A tryptophan lies on a strand of our target, a YopX domain-containing protein from Bacteroidota. Together with a second tryptophan and two phenylalanines it forms an aromatic patch, bordered by loops rich in acidic residues and glycine. Our binder is a nanobody. Every structure here is a prediction, and every change in binding is judged by a model's score for the interface, with no laboratory measurement.

The target sequence: MKYFKRHWDENRGDQYEIWGKSVWFFETGNNGEVLRQIEVYENGKILKYDNQNLEDEFGGLSDQNLDLSEFENYSIDKDEFENKWK

The starting nanobody: QVQLVESGGALVQPGGSLRLSCAASGFISRNSYMRWYRQAPGKEREWVAGMYIFTGSTSYEDSVKGRFTISRDDARNTVYLQMNSLKPEDTAVYYCNVSWFNEYWGQGTQVTVSS

Residues are numbered sequentially along each chain, without an antibody numbering scheme. That first tryptophan is the target's Trp8, and its neighbors are Trp24, Phe26 and Phe71. The binder's CDR3 covers this patch, while CDR1 and CDR2 reach the loops around the target's Asp14 and Gly60. All substitutions are in the binder. Each mutant is compared with the parent, the best design so far, which changes only when a mutant surpasses it.

We begin with S57T in CDR2, where the serine rests against the target's Asp14 and hydrogen-bonds to Gln15. The substitution is predicted to be tolerated, with no gain. Threonine bonds to Asp14 instead, so one polar contact seems simply to replace another.

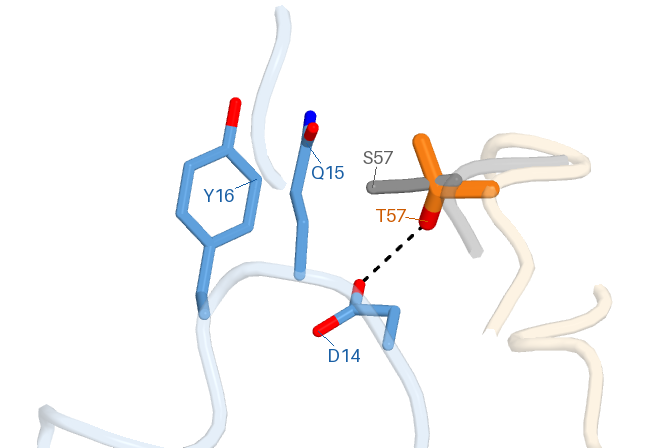
S57T beside the target's Asp14, Gln15 and Tyr16, with the old side chain gray, the new one orange and target residues blue. Only one of the repeated predictions is pictured each time, with dashes for its possible hydrogen bonds; the text follows the consensus of the predictions, so the two can differ.

Nearby is F54D. The phenylalanine lies across the target's Glu55, Gly59 and Gly60. This mutant is inferior by the score. Aspartate keeps only the Gly59 contact and brings a negative charge close to Glu55. The binder's Arg30 gains a salt bridge to that glutamate, but apparently cannot offset the repulsion and the lost ring.

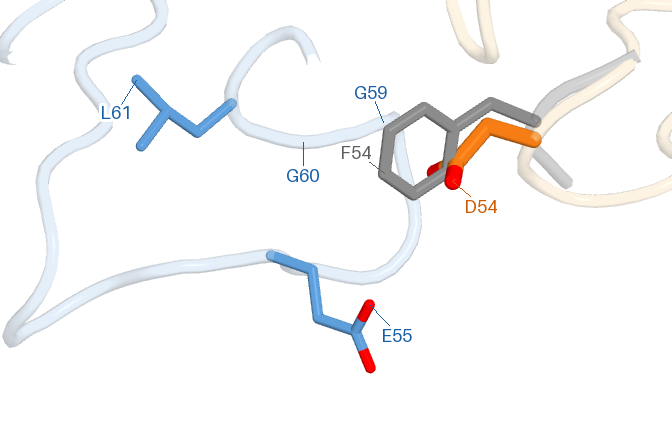
F54D with the target's Glu55, Gly59, Gly60 and Leu61.

Now take N31Y+W100Y. In CDR1, Asn31 touches the target's Trp24 and Ser62 and bonds to the Gly60 backbone; in CDR3, Trp100 contacts the target's Trp8, Trp24, Phe26 and Leu66. The pair is predicted to impair binding. Tyr31 lies along the target's loop from Glu55 to Asp63, while Tyr100 bonds to Gln37 and that loop but leaves Trp8, Phe26 and Leu66. New hydrogen bonds may be poor payment for hydrophobic burial, though we cannot separate the two substitutions.

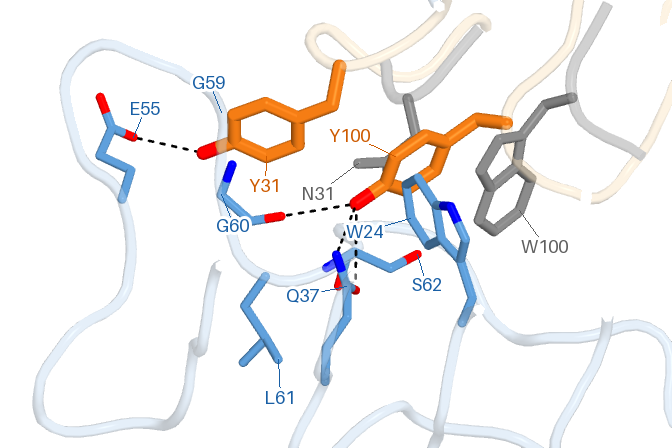
N31Y+W100Y among the target's Trp24, Gln37, Glu55, Gly60 and Ser62.

F101R concerns a CDR3 ring nestled among the target's Arg6, Trp8, Trp24, Phe26 and Phe71. By the model, this mutant is far less likely to bind, and it cannot be placed on the target reliably. Presumably a charged side chain is badly suited to an aromatic pocket with an arginine already at its edge.

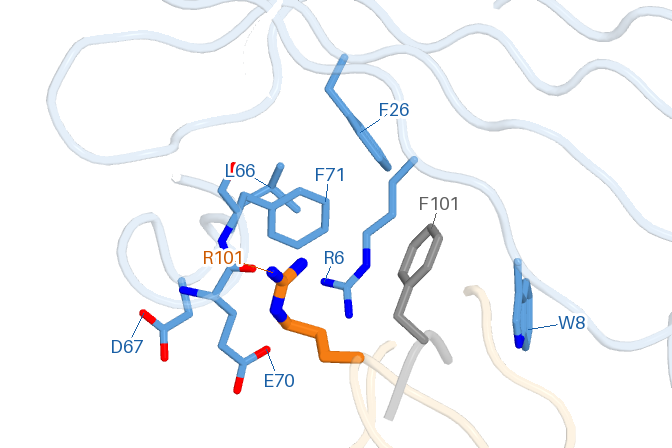
F101R laid onto the parent's pose, near the target's Arg6, Trp8, Phe26 and Phe71.

F54R+W100F alters both the ring over the target's glycines and the tryptophan on its aromatic patch. The result is computed to be neutral. Arg54 forms a salt bridge with the target's Glu55, covers both glycines and bonds to the Leu61 backbone. Phe100 keeps the target's Trp8 and Trp24 but loses Phe26 and Leu66. Either both substitutions are harmless, or a gain masks a loss.

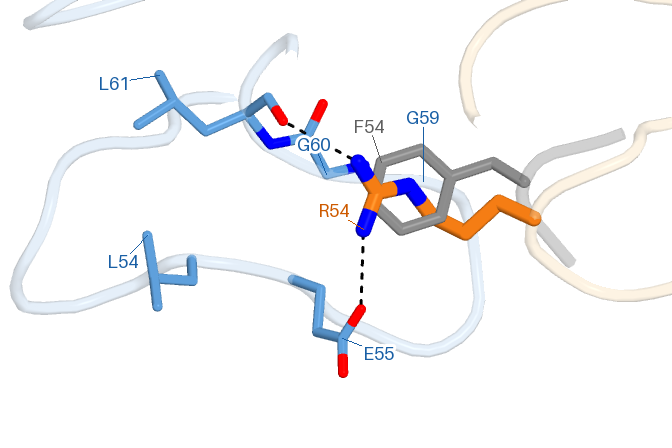
F54R, from F54R+W100F, beside the target's Glu55, Gly59, Gly60 and Leu61.

With F54Y, the ring lying on the target's Glu55, Gly59 and Gly60 acquires a hydroxyl. This is predicted to be advantageous, and the mutant becomes the parent. Tyrosine retains all those contacts and adds a hydrogen bond to the target's Leu61 backbone. Glycines leave the main chain exposed, which probably suits a flat ring with a polar tip.

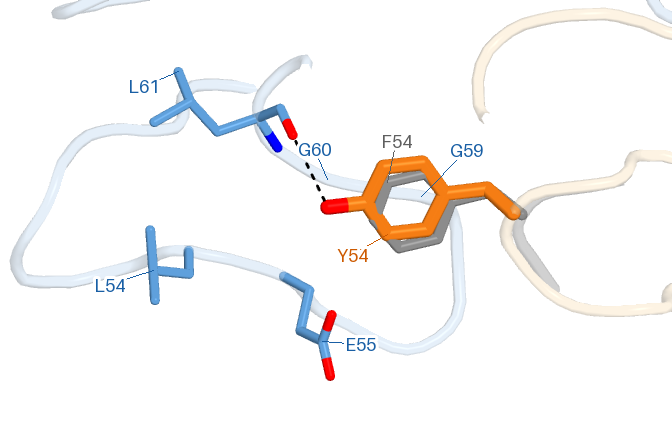
F54Y with the target's Glu55, Gly59, Gly60 and Leu61.

F101Y makes the same chemical change to the ring among the target's Arg6, His7, Trp8, Trp24, Phe26 and Phe71. It is computed to be unfavorable. The tyrosine shifts toward the target's Leu66 and Glu70 and bonds to the Asp67 backbone, abandoning both tryptophans and Phe26. The pocket seems to have no place for a hydroxyl.

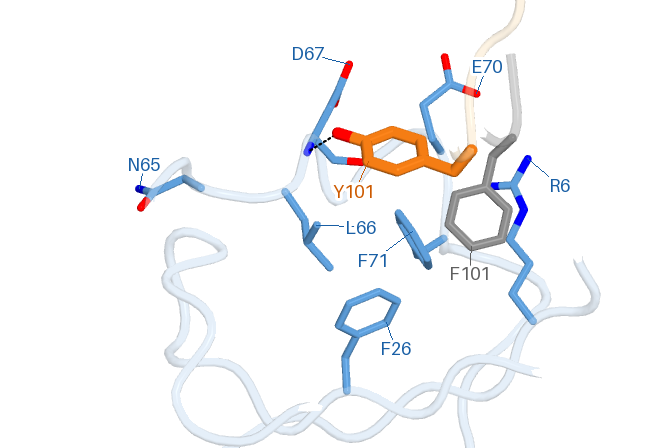
F101Y near the target's Arg6, Phe26, Leu66, Asp67, Glu70 and Phe71.

N31K replaces the asparagine that touches the target's Trp24 and Ser62 and bonds to the Gly60 backbone. The substitution is predicted to be damaging. Yet lysine preserves those contacts and adds a salt bridge to the target's Glu39, so the contacts do not explain the result. Confining a long, charged side chain may cost more than the bridge returns.

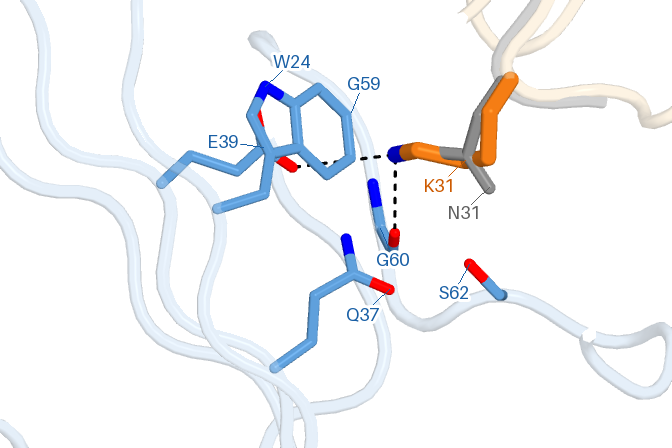
N31K with the target's Trp24, Glu39, Gly60 and Ser62.

R35K+E103D involves two residues near the target's Glu10. The binder's Arg35 forms a salt bridge with it and bonds to the Asn11 backbone, while Glu103 in CDR3 puts a like charge close by. This mutant is superior by the score, and we carry both substitutions forward. Lys35 and Asp103 make the same contacts as their predecessors, leaving no evident explanation and no way to assign the credit.

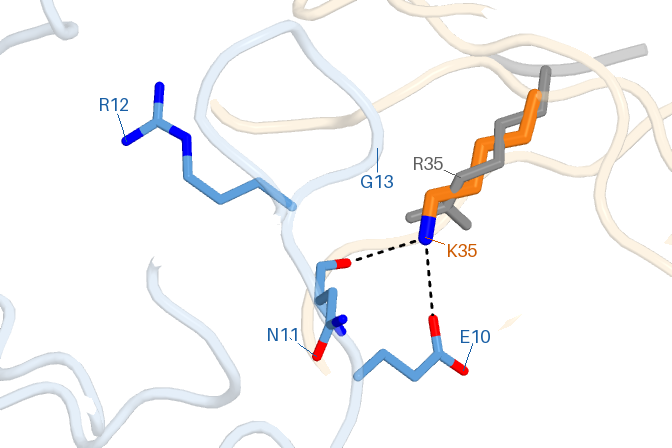
R35K, from R35K+E103D, beside the target's Glu10, Asn11 and Arg12.

D103Q removes the charge from the aspartate that now sits near the target's Glu10. The score stays about level, and the parent stands. Glutamine hydrogen-bonds to Glu10, which looks more comfortable, but the repulsion it relieves was perhaps small to begin with.

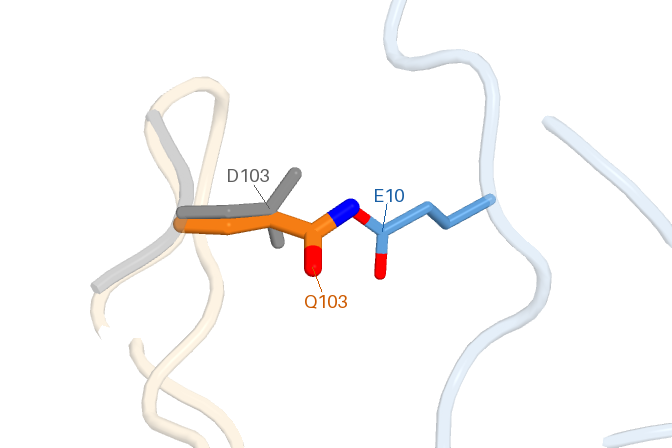
D103Q next to the target's Glu10.

We turn to Y33S in CDR1. The tyrosine contacts the target's Trp8, Arg12, Gly13 and Asp14, and hydrogen-bonds to Arg12. The substitution is predicted to improve binding greatly, giving us a new parent. Serine touches only Trp8, but look at its neighbors: the binder's Tyr52 now reaches Trp8, and its Met51 forms a backbone-to-backbone hydrogen bond with the target's Gly13. The bulky ring may have been preventing a closer fit, despite its many contacts.

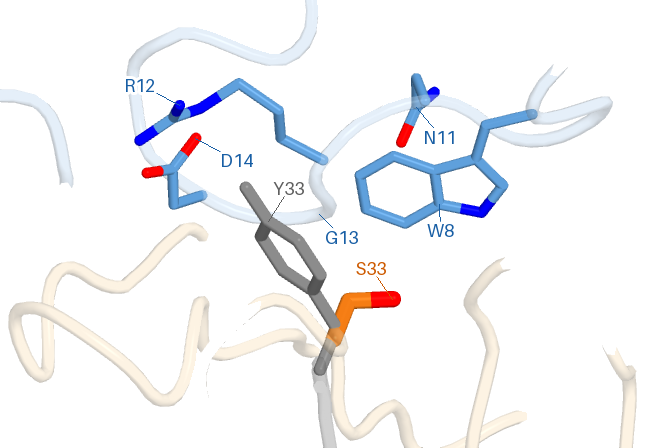
Y33S with the target's Trp8, Arg12, Gly13 and Asp14.

N31T returns us to the asparagine against the target's Trp24, Ser62 and Gly60 backbone. This mutant is about as likely to bind as the parent, by the model. Threonine keeps the first two contacts and gives up the backbone bond. Set beside the lysine and tyrosine mutants, this suggests that compactness matters more here than that bond.

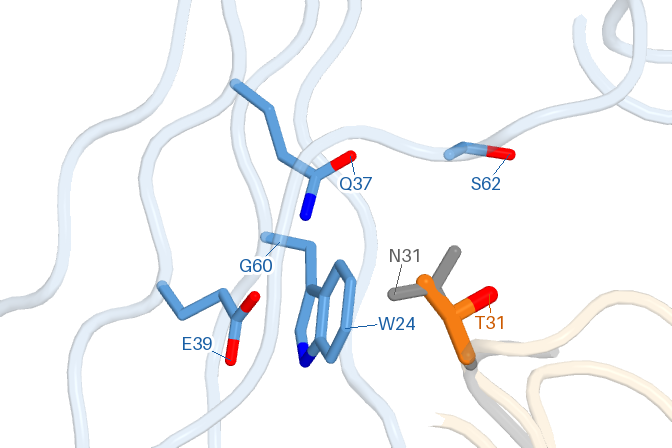
N31T near the target's Trp24, Gly60 and Ser62.

In S59D, we change a CDR2 serine that leans on the target's Asp14. The substitution is predicted to be tolerated. Aspartate touches the target's Asp14 and Gln15 and approaches the like charge of Glu17, while the binder's Met51 loses its backbone bond. Solvent may soften the repulsion, and that bond alone seems not to be decisive.

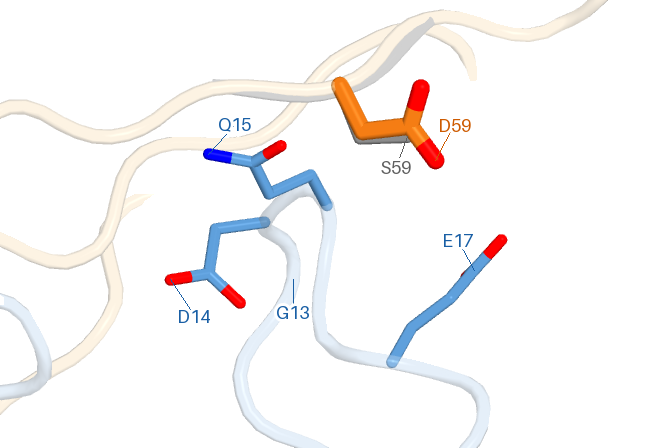
S59D with the target's Asp14, Gln15 and Glu17.

Next is W100V. In this parent, the tryptophan lies against the target's Trp8, Trp24 and Phe26, and its backbone bonds to Trp8. By the model, the mutant is less likely to bind. Valine retains only the backbone bond. Although hydrophobic, it is probably too short to cover the patch, where phenylalanine still reached both tryptophans.

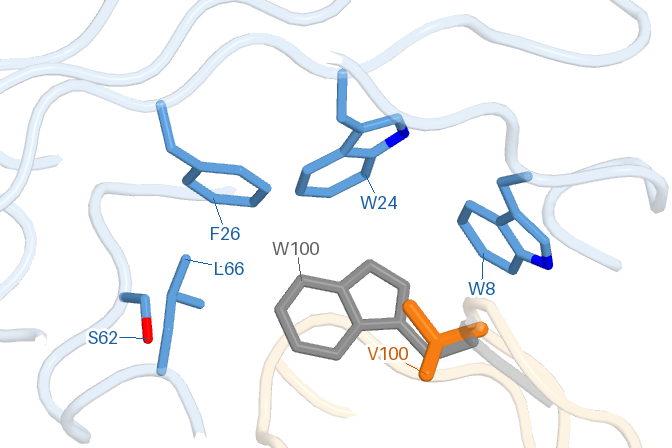
W100V facing the target's Trp8, Trp24 and Phe26.

T55R replaces the CDR2 threonine that rests on the target's Phe58. Its effect is computed to be negligible. Arginine lies against the target's Glu57 instead, without forming a salt bridge, so this looks like an even exchange of contacts.

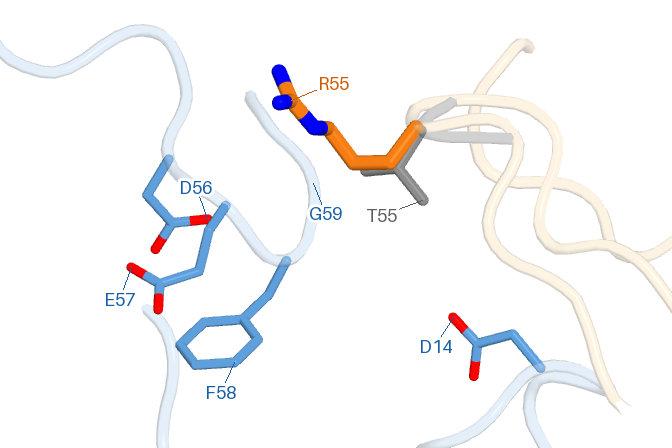
T55R beside the target's Asp56, Glu57 and Phe58.

S29A+R30S lies in CDR1, where Ser29 only grazes the target's Ser62 and Arg30 forms a salt bridge with its Asp63. The mutant is equivalent to the parent by the score. Ala29 brushes the target's Gln64, and Ser30 hydrogen-bonds to Asp63. A neutral polar contact apparently serves as well as the salt bridge.

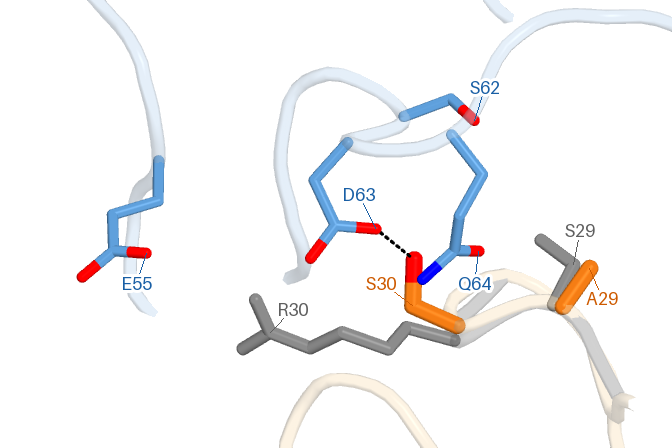
S29A+R30S near the target's Ser62, Asp63 and Gln64.

S33A+Y52Q changes two binder residues that touch the target's Trp8; Tyr52, in CDR2, also contacts its Arg12 and Asp14. Together they are predicted to impair binding. Ala33 stays on Trp8, whereas Gln52 leaves it, keeping the other two contacts and bonding to the Arg12 backbone. Losing the ring is a plausible cause, but the missing serine hydroxyl could also contribute.

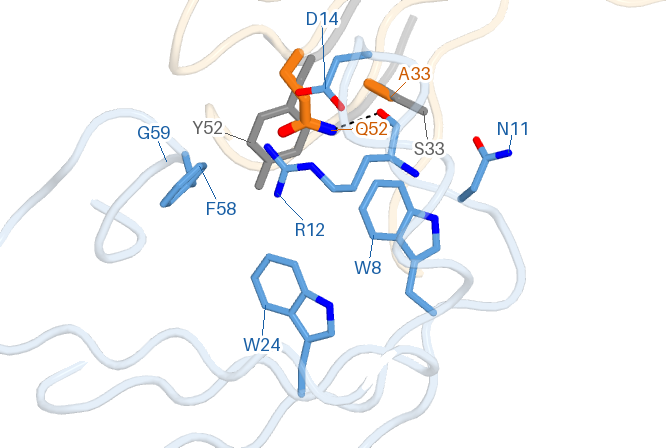
S33A+Y52Q with the target's Trp8, Arg12 and Asp14.

For T58Y, the starting point is a CDR2 threonine whose backbone bonds to that of the target's Gln15. The substitution is predicted to be neutral. Tyrosine keeps the bond and adds nothing through its ring, as we might expect where the main chain makes the contact.

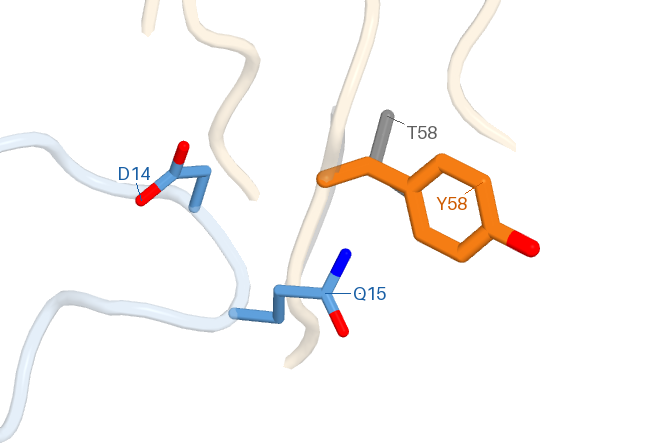
T58Y alongside the target's Asp14 and Gln15.

F27W+T55K alters the CDR1 ring on the target's Gln64 and the threonine on its Phe58. Predicted binding is essentially unchanged. Trp27 stays on Gln64, while Lys55 forms a salt bridge with the target's Glu55 and bonds to the Asp56 backbone. Meanwhile the binder's Tyr54 loses a hydrogen bond to that same glutamate, so the gains and losses may cancel.

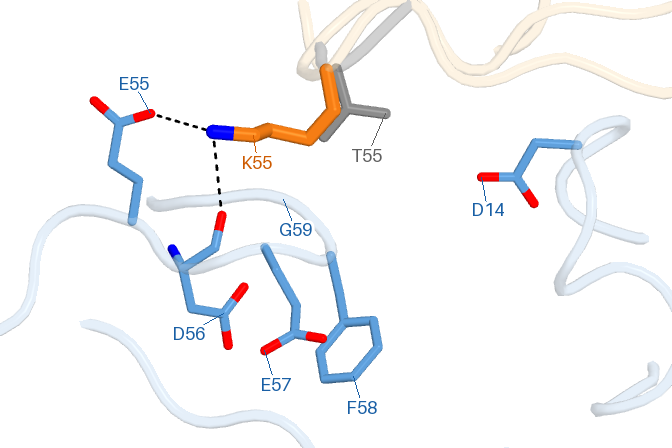
T55K, from F27W+T55K, with the target's Glu55, Asp56, Glu57 and Phe58.

The best design is therefore Y33S+R35K+F54Y+E103D. It is far superior to the starting nanobody by the score, and its interface is modelled with confidence.

Its sequence: QVQLVESGGALVQPGGSLRLSCAASGFISRNSSMKWYRQAPGKEREWVAGMYIYTGSTSYEDSVKGRFTISRDDARNTVYLQMNSLKPEDTAVYYCNVSWFNDYWGQGTQVTVSS

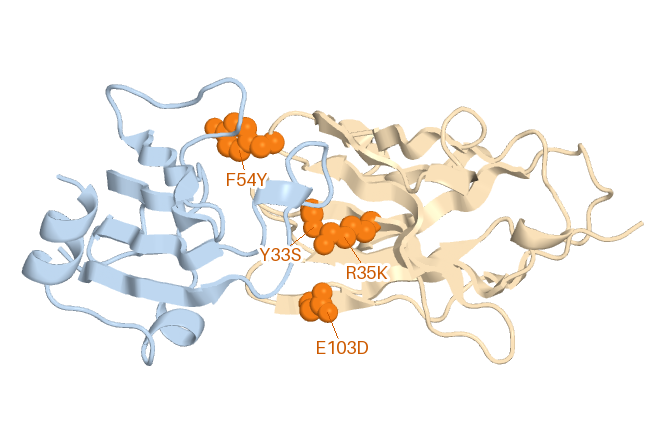
The whole final complex, with the target pale blue, the binder pale orange and the side chains that differ from the start as orange spheres.

So what does this target want? The predictions favor aromatic cover for its Trp8, Trp24 and Phe26: phenylalanine at binder position 101 and a large ring, such as tryptophan, at 100. They favor a small residue at 33, best shown by serine, probably with Tyr52 beside it to reach the target's Trp8. At 54 they favor tyrosine, lying over the target's glycines and bonding to its backbone, and at 31 a compact polar residue. Lys35 and Asp103 are favored as a pair, while binder positions 27, 29, 30, 55, 57, 58 and 59 accept the changes tried without gaining from them.

The predictions discourage a charge or hydroxyl at 101, a short side chain at 100, an acid at 54, lysine at 31 and a bulky ring at 33. And although the site is acidic, no mutant that adds a positive charge surpasses its parent. Fit around the aromatic patch and the glycine loop appears to matter more than extra salt bridges.